Engineer: The target is a cytidyltransferase-like domain-containing protein from Alphaproteobacteria.

Target sequence: MGKDVEVGQPAGTMEQDVPHAPKATSTFPANSQLWEIFLMHKHGLAVMRCQPFHVGHNRIIARMLDECEHVTIVIGSIQERGTARNPFSYTVRKKMIQNVWRNHPRYGDIRIMGLQDINNPGEWAQYVIDFVNENSSFPDKVDAYYCGSDYDGHWFRSQKISLELVNRVDLEHPFVSASMVREMLTYNDPRWKDFVPEENHPLIEQERTKQADGII

Starting minibinder: MTQEQLYKFLKKEAEEMLEEAKKSGDKSFEDSVKEEIRERVENNMKFFGFTEEEIKELLKIFD

Modelled complex:
């Protein structure tokens, strides 16, 4: 079965600040309903290959949590592992997201799912949306797609949902791609650590050792 | 990675994106991807310390 669903369940007290505008906080005066009205979407979707999960992917998730009541992340190409282009298994890629978000108070609003590729590129967007609507267990259908680039978002432009482009340019950082991270890993260039969340540095080092053995 | 290795990587990445966009047969998509490549190349090459001349040279892939 090329599918998987995990319900997010945040662990106890947060050690860090919650999102900028917590959804149900008593910090808002009589206008707390206005704060909830300013959430742009009920159910945001992003598709990511996560080979590996990097700071660009994480920026998308953070933005989705700021703007959406519920968030579904679909990890794509789950059938692929142990190759130069797809070195990490689906299980490892899912853990990369969990390592960053598992203890966040909004983790219960996140679903992480997996899908394998299909041979019908014109049907991909509908296939993903239908799968998520049928399997996420969130009360509302997907109403927004989030992407880091026009290239990634192209497949969803014909759907009847909002298309949200996350800011790709940051003068302090490059436009991060997973292929750039993989190239740095191949050359043992330590700069890959600047582009991968710190929580995943040990995991990636461990998985690199397995790849050197020619299996995974 | 050396500057030469980074340049070759960035060029190959851009070429692969462009080739896929051309294969789509969708001119609107191809034009959008060309603009995205330009933005990514300019941003990344500046971040990694390449010159404006090196950036212009890489972007000749559109020629």
């Amino acid at each position: 079965m090329g599918k998987d669903v995990e319900v997010g369940q945040p662990a106890g007290t947060m050690e860090q600040d919650v999102p900028h505008a917590p959804k149900a906080t008593s910090t808002f005066p009589a206008n707390s309903q206005l704060w909830e009205i300013f959430l742009m979407h009920k159910h945001g979707l992003a598709v990511m290959r996560c080979q590996p999960f990097h700071v660009g992917h994480n920026r998308i998730i953070a933005r989705m949590l700021d703007e959406c009541e519920h968030v579904t992340i679909v990890i794509g190409s789950i059938q692929e592992r142990g190759t130069a282009r797809n070195p990490f298994s689906y299980t490892v890629r899912k853990k990369m997201i969990q390592n960053v978000w598992r203890n966040h108070p909004r983790y219960g609003d996140i679903r992480i799912m997996g899908l394998q590729d299909i041979n019908n590129p014109g049907e991909w967007a509908q296939y993903v949306i239908d799968f998520v609507n049928e399997n996420s267990s969130f009360p509302d259908k997907v109403d927004a797609y989030y992407c880091g680039s026009d290239y990634d978002g192209h497949w969803f432009r014909s759907q009847k949902i909002s298309l949200e482009l996350v800011n790709r340019v940051d003068l302090e950082h490059p436009f991060v791609s997973a292929s750039m991270v993989r190239e740095m890993l191949t050359y043992n260039d330590p700069r890959w650590k600047d582009f991968v969340p710190e929580e995943n540095h040990p995991l990636i080092e461990q998985e690199r050792t397995k790849q050197a053995d020619g299996i995974i | 990675m050396t500057q030469e290795q980074l340049y070759k990587f960035l060029k190959k990445e851009a070429e692969e994106m462009l080739e896929e966009a051309k294969k789509s047969g969708d001119k609107s998509f191809e034009d959008s991807v060309k603009e995205e490549i330009r933005e990514r190349v300019e941003n990344n090459m500046k971040f990694f310390g390449f010159t404006e001349e090196e950036i212009k040279e890489l972007l000749k892939i559109f020629d």

Analyst: All structures and binding outcomes here are predicted from computer models, not measured.

Engineer: The first trial swaps the binder's phenylalanine 9 to serine in helix 1 and arginine 40 to isoleucine in helix 2. What happens?

Analyst: Predicted affinity decreases sharply. Phe9 lies against the target's Ser179, Met180 and Glu183, whereas serine reaches only Glu183. Ile40 still meets target Phe175, but the binder shifts and its Glu13 and Glu36 lose hydrogen bonds. Losing the ring plausibly hurts, though either swap could contribute.

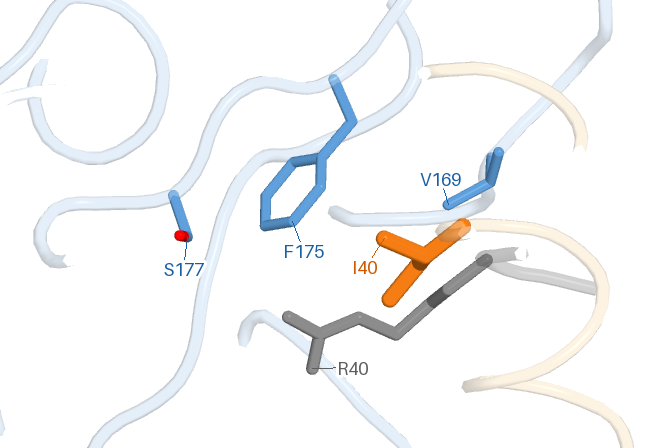
Arginine 40 to isoleucine near target Val169, Phe175 and Ser177, with the old side chain gray, the new orange and target residues blue. These views use one predicted model apiece and draw its polar contacts as dashes; some don't hold up in repeat predictions, and the text doesn't count them.

Engineer: What about valine 33 to alanine and glutamate 36 to aspartate, both in helix 2?

Analyst: Computed binding holds steady, so the parent sequence stays. Alanine still touches target Tyr151. Aspartate gives up a hydrogen bond to target Ser149 and a salt bridge to Arg168, but keeps the bonds to the Asp150 and Tyr151 backbone, which may suffice.

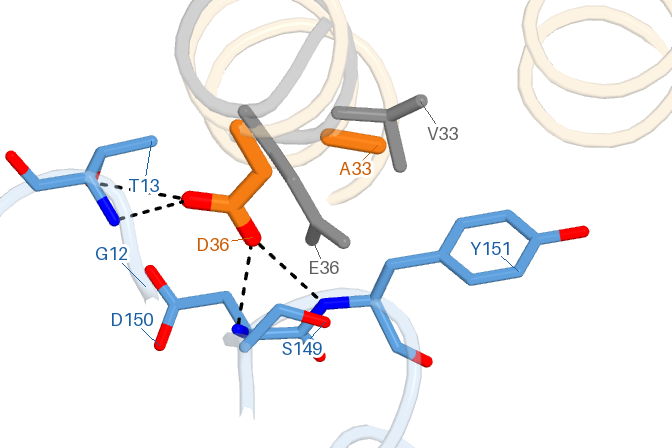
Valine 33 to alanine and glutamate 36 to aspartate by target Ser149, Asp150 and Tyr151, with the old binder overlaid on the new pose.

Engineer: And lysine 23 to alanine in helix 1, with asparagine 43 to histidine in helix 2?

Analyst: Predicted affinity increases, and both swaps enter the parent sequence. Asn43 only grazes a target loop. Histidine hydrogen-bonds to that loop's backbone at Asp170 and His173 and rests against Leu171, Pro174 and Phe175. A flat, polar ring seems to suit this surface. Position 23 has no lasting contact either way, making His43 the likelier cause, though it isn't tested alone.

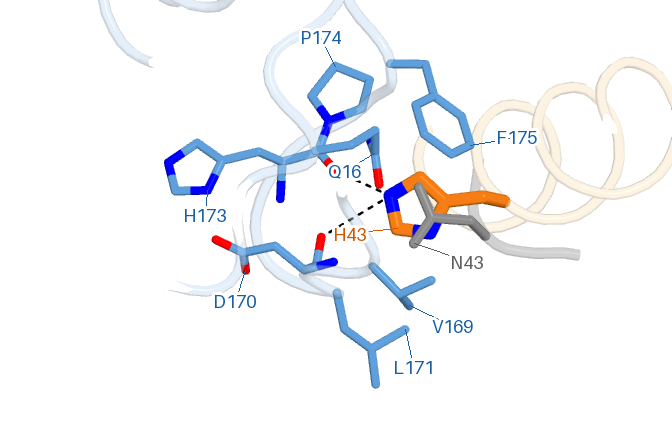
Asparagine 43 to histidine beside target Asp170, Leu171, His173, Pro174 and Phe175.

Engineer: How do serine 32 to isoleucine and arginine 40 to lysine fare in helix 2?

Analyst: Predicted affinity is essentially unchanged, and neither is kept. Isoleucine trades serine's hydrogen bond to target Asp150 for simple contact. Lysine, long and positive like arginine, stays against target Phe175 and bonds to the Gly148 backbone, perhaps offsetting losses elsewhere.

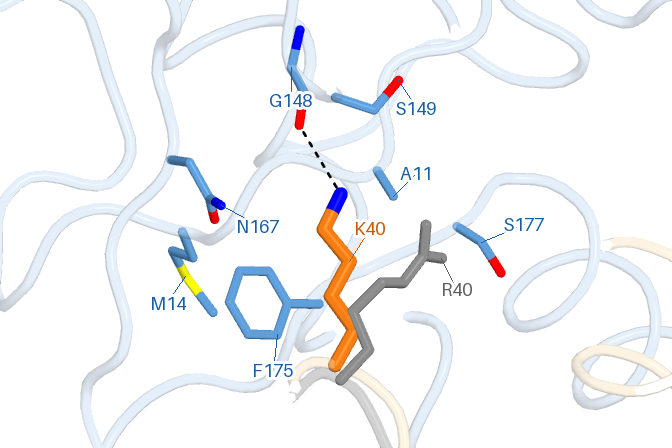
Arginine 40 to lysine near target Gly148, Ser149 and Phe175.

Engineer: Suppose we swap arginine 40 to glutamate and asparagine 44 to alanine, a turn apart.

Analyst: Computed binding goes down. Glu40 forms a salt bridge with target Arg168, but alanine loses Asn44's hydrogen bond to the target's Phe175 backbone and its contact with Pro174. The binder also shifts, and its Glu13 lets go of target Ser177. The new charge pair apparently cannot compensate.

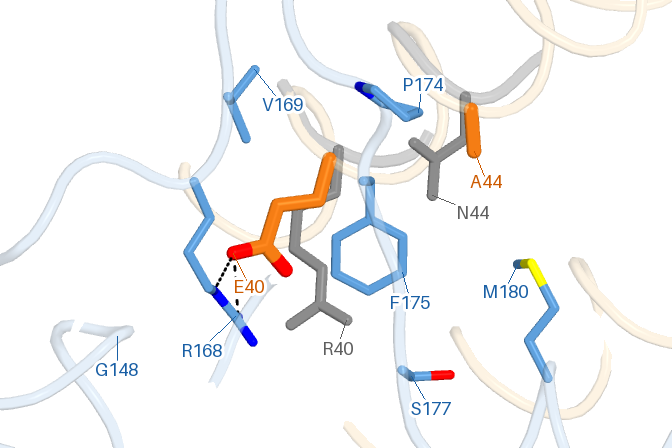
Arginine 40 to glutamate and asparagine 44 to alanine near target Arg168, Pro174 and Phe175.

Engineer: What of serine 32 to tyrosine with asparagine 44 to valine?

Analyst: This is expected to be a weaker binder. Tyrosine preserves the hydrogen bond to target Asp150. Valine, like alanine, touches target Phe175 but cannot bond to its backbone and misses Pro174. That repeated loss suggests the asparagine's amide matters.

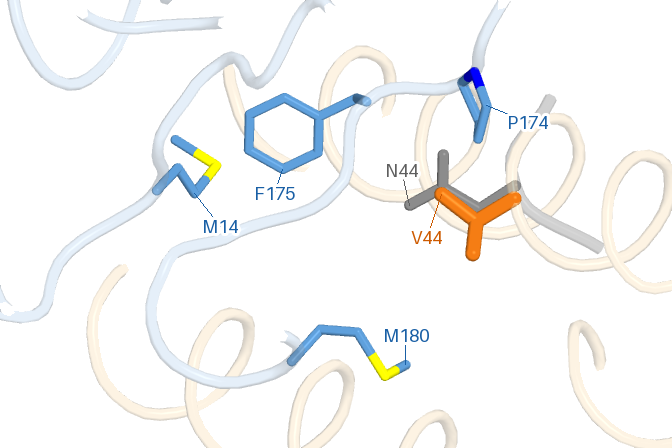
Asparagine 44 to valine beside target Pro174 and Phe175.

Engineer: How about phenylalanine 9 to alanine with glutamate 36 to aspartate?

Analyst: Computed binding goes down steeply. Alanine retains target Met180 and Glu183 but loses Ser179, as does the binder's Glu13. Asp36 bonds to the target's Tyr151 backbone and pairs with Arg168, while sitting near the like-charged Asp150. Since aspartate is tolerated in an earlier pairing, the missing ring is the main suspect.

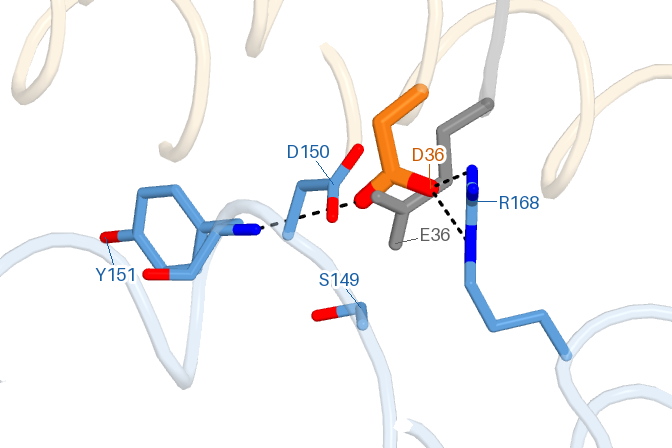
Glutamate 36 to aspartate among target Ser149, Asp150, Tyr151 and Arg168.

Engineer: And phenylalanine 9 to leucine, plus phenylalanine 29 to aspartate in helix 2?

Analyst: The result is expected to be a much weaker binder. Leucine is hydrophobic, yet it too misses target Ser179. Asp29 finds a salt bridge with target Arg157 but abandons the rings of Tyr151 and His154. Both swaps remove aromatic contact, and their costs can't be separated.

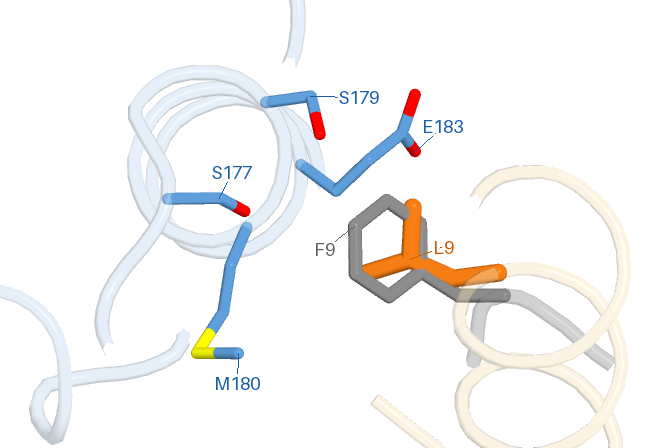
Phenylalanine 9 to leucine near target Ser179, Met180 and Glu183.

Engineer: What follows from glutamine 5 to phenylalanine, early in helix 1, and glutamate 36 to lysine?

Analyst: Predicted affinity decreases greatly. Gln5 rests on target Tyr187, which phenylalanine only brushes. Lys36 touches target Asp150 but loses the hydrogen bonds to Ser149 and the Asp150 and Tyr151 backbone. Backbone NH groups need an acceptor, which lysine's amine is not, so that may outweigh any charge attraction.

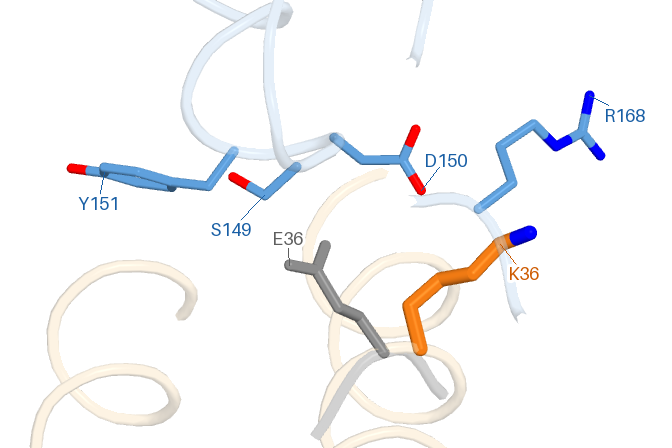
Glutamate 36 to lysine near target Ser149, Asp150 and Tyr151.

Engineer: Now glutamine 5 to lysine and glutamate 20 to isoleucine, both in helix 1?

Analyst: Computed binding goes down. Lysine maintains contact with target Tyr187. Isoleucine touches target Tyr151 but cannot reproduce glutamate's hydrogen bond, and the binder's Glu36 loses its bond to that tyrosine's backbone. A looser hold there may contribute.

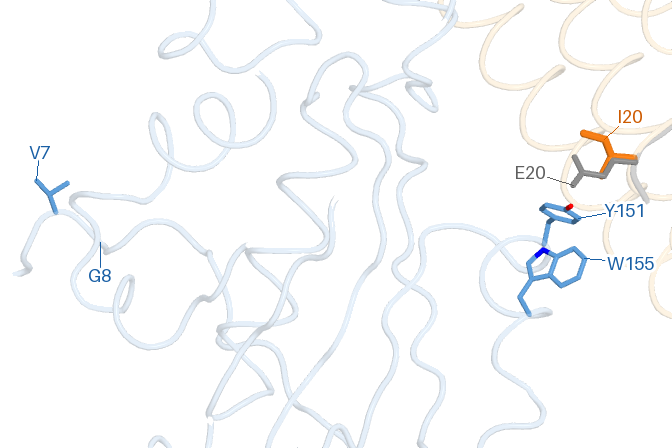
Glutamate 20 to isoleucine beside target Tyr151 and Trp155.

Engineer: What do serine 32 to tryptophan and arginine 40 to proline do?

Analyst: They give what is expected to be a weaker binder. Tryptophan leans on target Asp150 and Tyr151 without serine's hydrogen bond, and proline still meets Phe175. The binder moves, and its Glu36 loses its bonds to the target backbone. Proline may distort helix 2, or tryptophan may crowd the site.

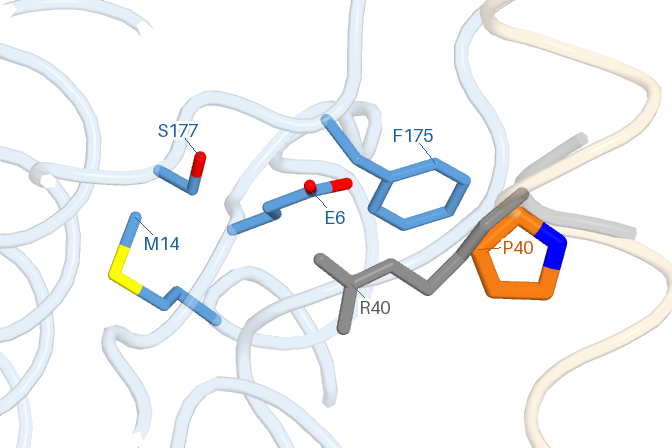
Arginine 40 to proline near target Phe175 and Ser177.

Engineer: And lysine 12 to arginine with alanine 14 to glycine, in helix 1?

Analyst: Computed binding goes up, and the parent sequence takes both swaps. Lys12 has no consistent partner, whereas arginine forms a salt bridge with target Glu183, probably helped by its reach and broad charged tip. The binder's Glu36 also gains contact with target Tyr151. Position 14 stays off the interface, so the bridge is the likelier explanation, though the swaps aren't separated.

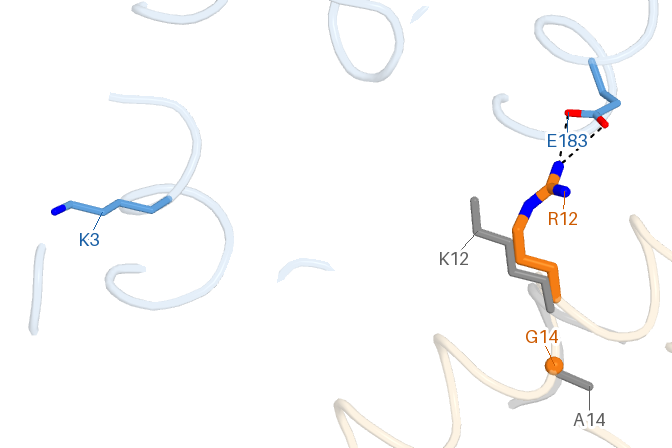
Lysine 12 to arginine and alanine 14 to glycine, with target Lys3 and Glu183.

Engineer: What about arginine 40 to histidine and phenylalanine 48 to isoleucine, toward the end of helix 2?

Analyst: Predicted affinity decreases substantially. Histidine keeps target Phe175 but loses the hydrogen bond Arg40 now makes to Ser149. Isoleucine leaves the target's Met180 and Met184 and merely skims Arg191. Methionines pair well with aromatic rings, so both losses could count.

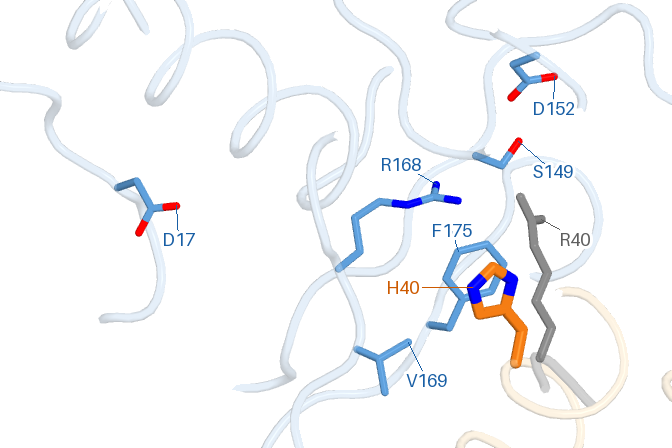
Arginine 40 to histidine near target Ser149 and Phe175.

Engineer: How do leucine 6 to phenylalanine, in helix 1, and serine 28 to glutamate, in helix 2, compare?

Analyst: Computed binding stays level, and neither is adopted. Leu6 hardly reaches target Arg191, while phenylalanine settles against Met180 and Met184. Position 28 has no stable contact either way. The binder's Phe48 already covers those methionines, so another ring may add little.

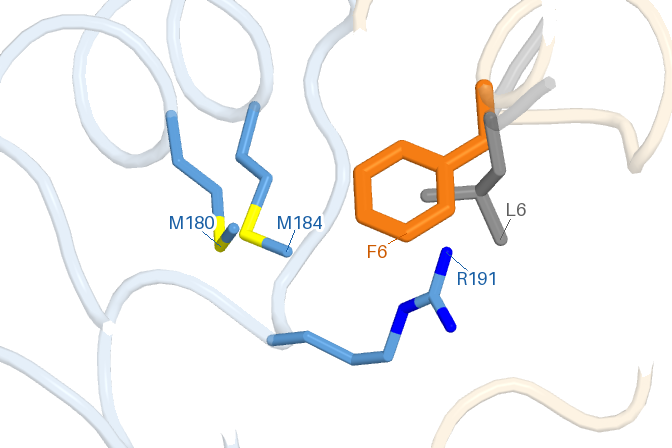
Leucine 6 to phenylalanine near target Met180, Met184 and Arg191.

Engineer: And leucine 6 to phenylalanine with phenylalanine 47 to tryptophan, in helix 2?

Analyst: Predicted affinity again stays similar, leaving the parent sequence in place. Phe6 meets target Met180. Tryptophan keeps target His173 and Pro174, drops Glu172 and reaches Met184 and Phe195. Meanwhile the binder's Phe48 loses both methionines, so the rings seem to compete for one surface.

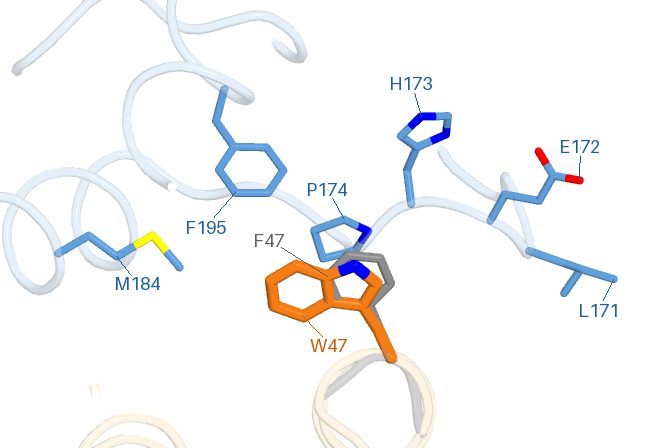
Phenylalanine 47 to tryptophan among target His173, Pro174, Met184 and Phe195.

Engineer: What happens with methionine 17 to aspartate, in helix 1, and phenylalanine 47 to isoleucine?

Analyst: Predicted affinity decreases. Isoleucine preserves the contacts with target Glu172, His173 and Pro174. Aspartate, short and charged, loses methionine's contact with target Tyr151, and the binder's Glu36 and Arg40 release target Ser149. That suggests position 17, without isolating it.

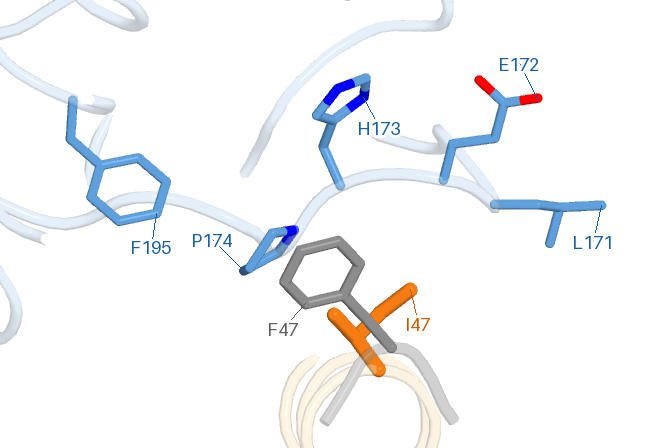
Phenylalanine 47 to isoleucine beside target Glu172, His173 and Pro174.

Engineer: And glutamate 20 to isoleucine with phenylalanine 29 to histidine?

Analyst: Computed binding is about the same, so neither is retained. Isoleucine again loses the hydrogen bond to target Tyr151. Histidine leaves that tyrosine but stays against target His154 and hydrogen-bonds to it. Either this compensates, or Glu20's bond matters little.

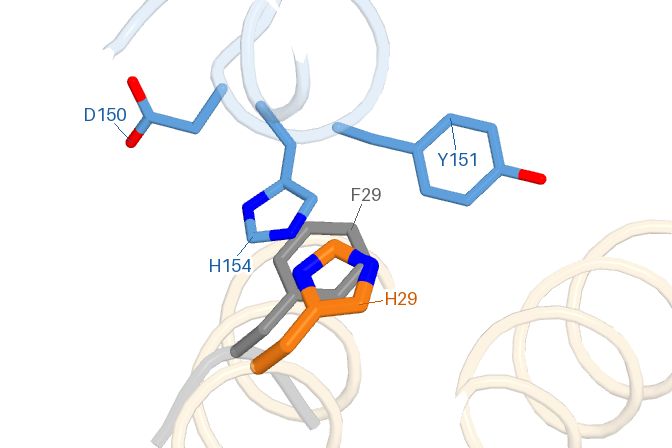
Phenylalanine 29 to histidine near target Tyr151 and His154.

Engineer: Which design comes out best overall?

Analyst: The one carrying lysine 12 to arginine, alanine 14 to glycine, lysine 23 to alanine and asparagine 43 to histidine. It is expected to be a stronger binder than the start, and its interface is modelled with confidence.

Final sequence: MTQEQLYKFLKREGEEMLEEAKASGDKSFEDSVKEEIRERVEHNMKFFGFTEEEIKELLKIFD

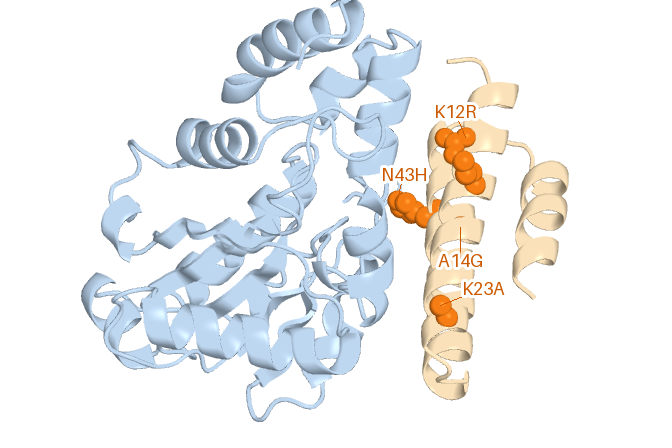
The final complex, with the target pale blue, the binder pale orange and changed side chains as orange spheres.

Engineer: So what does this target want from a binder?

Analyst: On the target helix bearing Met180, Glu183 and Met184, the predictions favor aromatic binder residues at 9 and 48, with Arg12 supplying a salt bridge. Along the target loop around Pro174 and Phe175, they favor His43 and Asn44, which bond to backbone, and a ring at 47. Around target Ser149, Tyr151 and His154, they favor an acidic acceptor at 36, a long positive side chain at 40, methionine at 17, and phenylalanine or histidine at 29.

Because the swaps come in pairs, these preferences are inferences. The predictions argue against shrinking Phe9 or Phe48, removing Asn44's amide, and placing lysine at 36, proline at 40 or aspartate at 17 or 29. Extra aromatic bulk near the target's methionines brings no computed gain.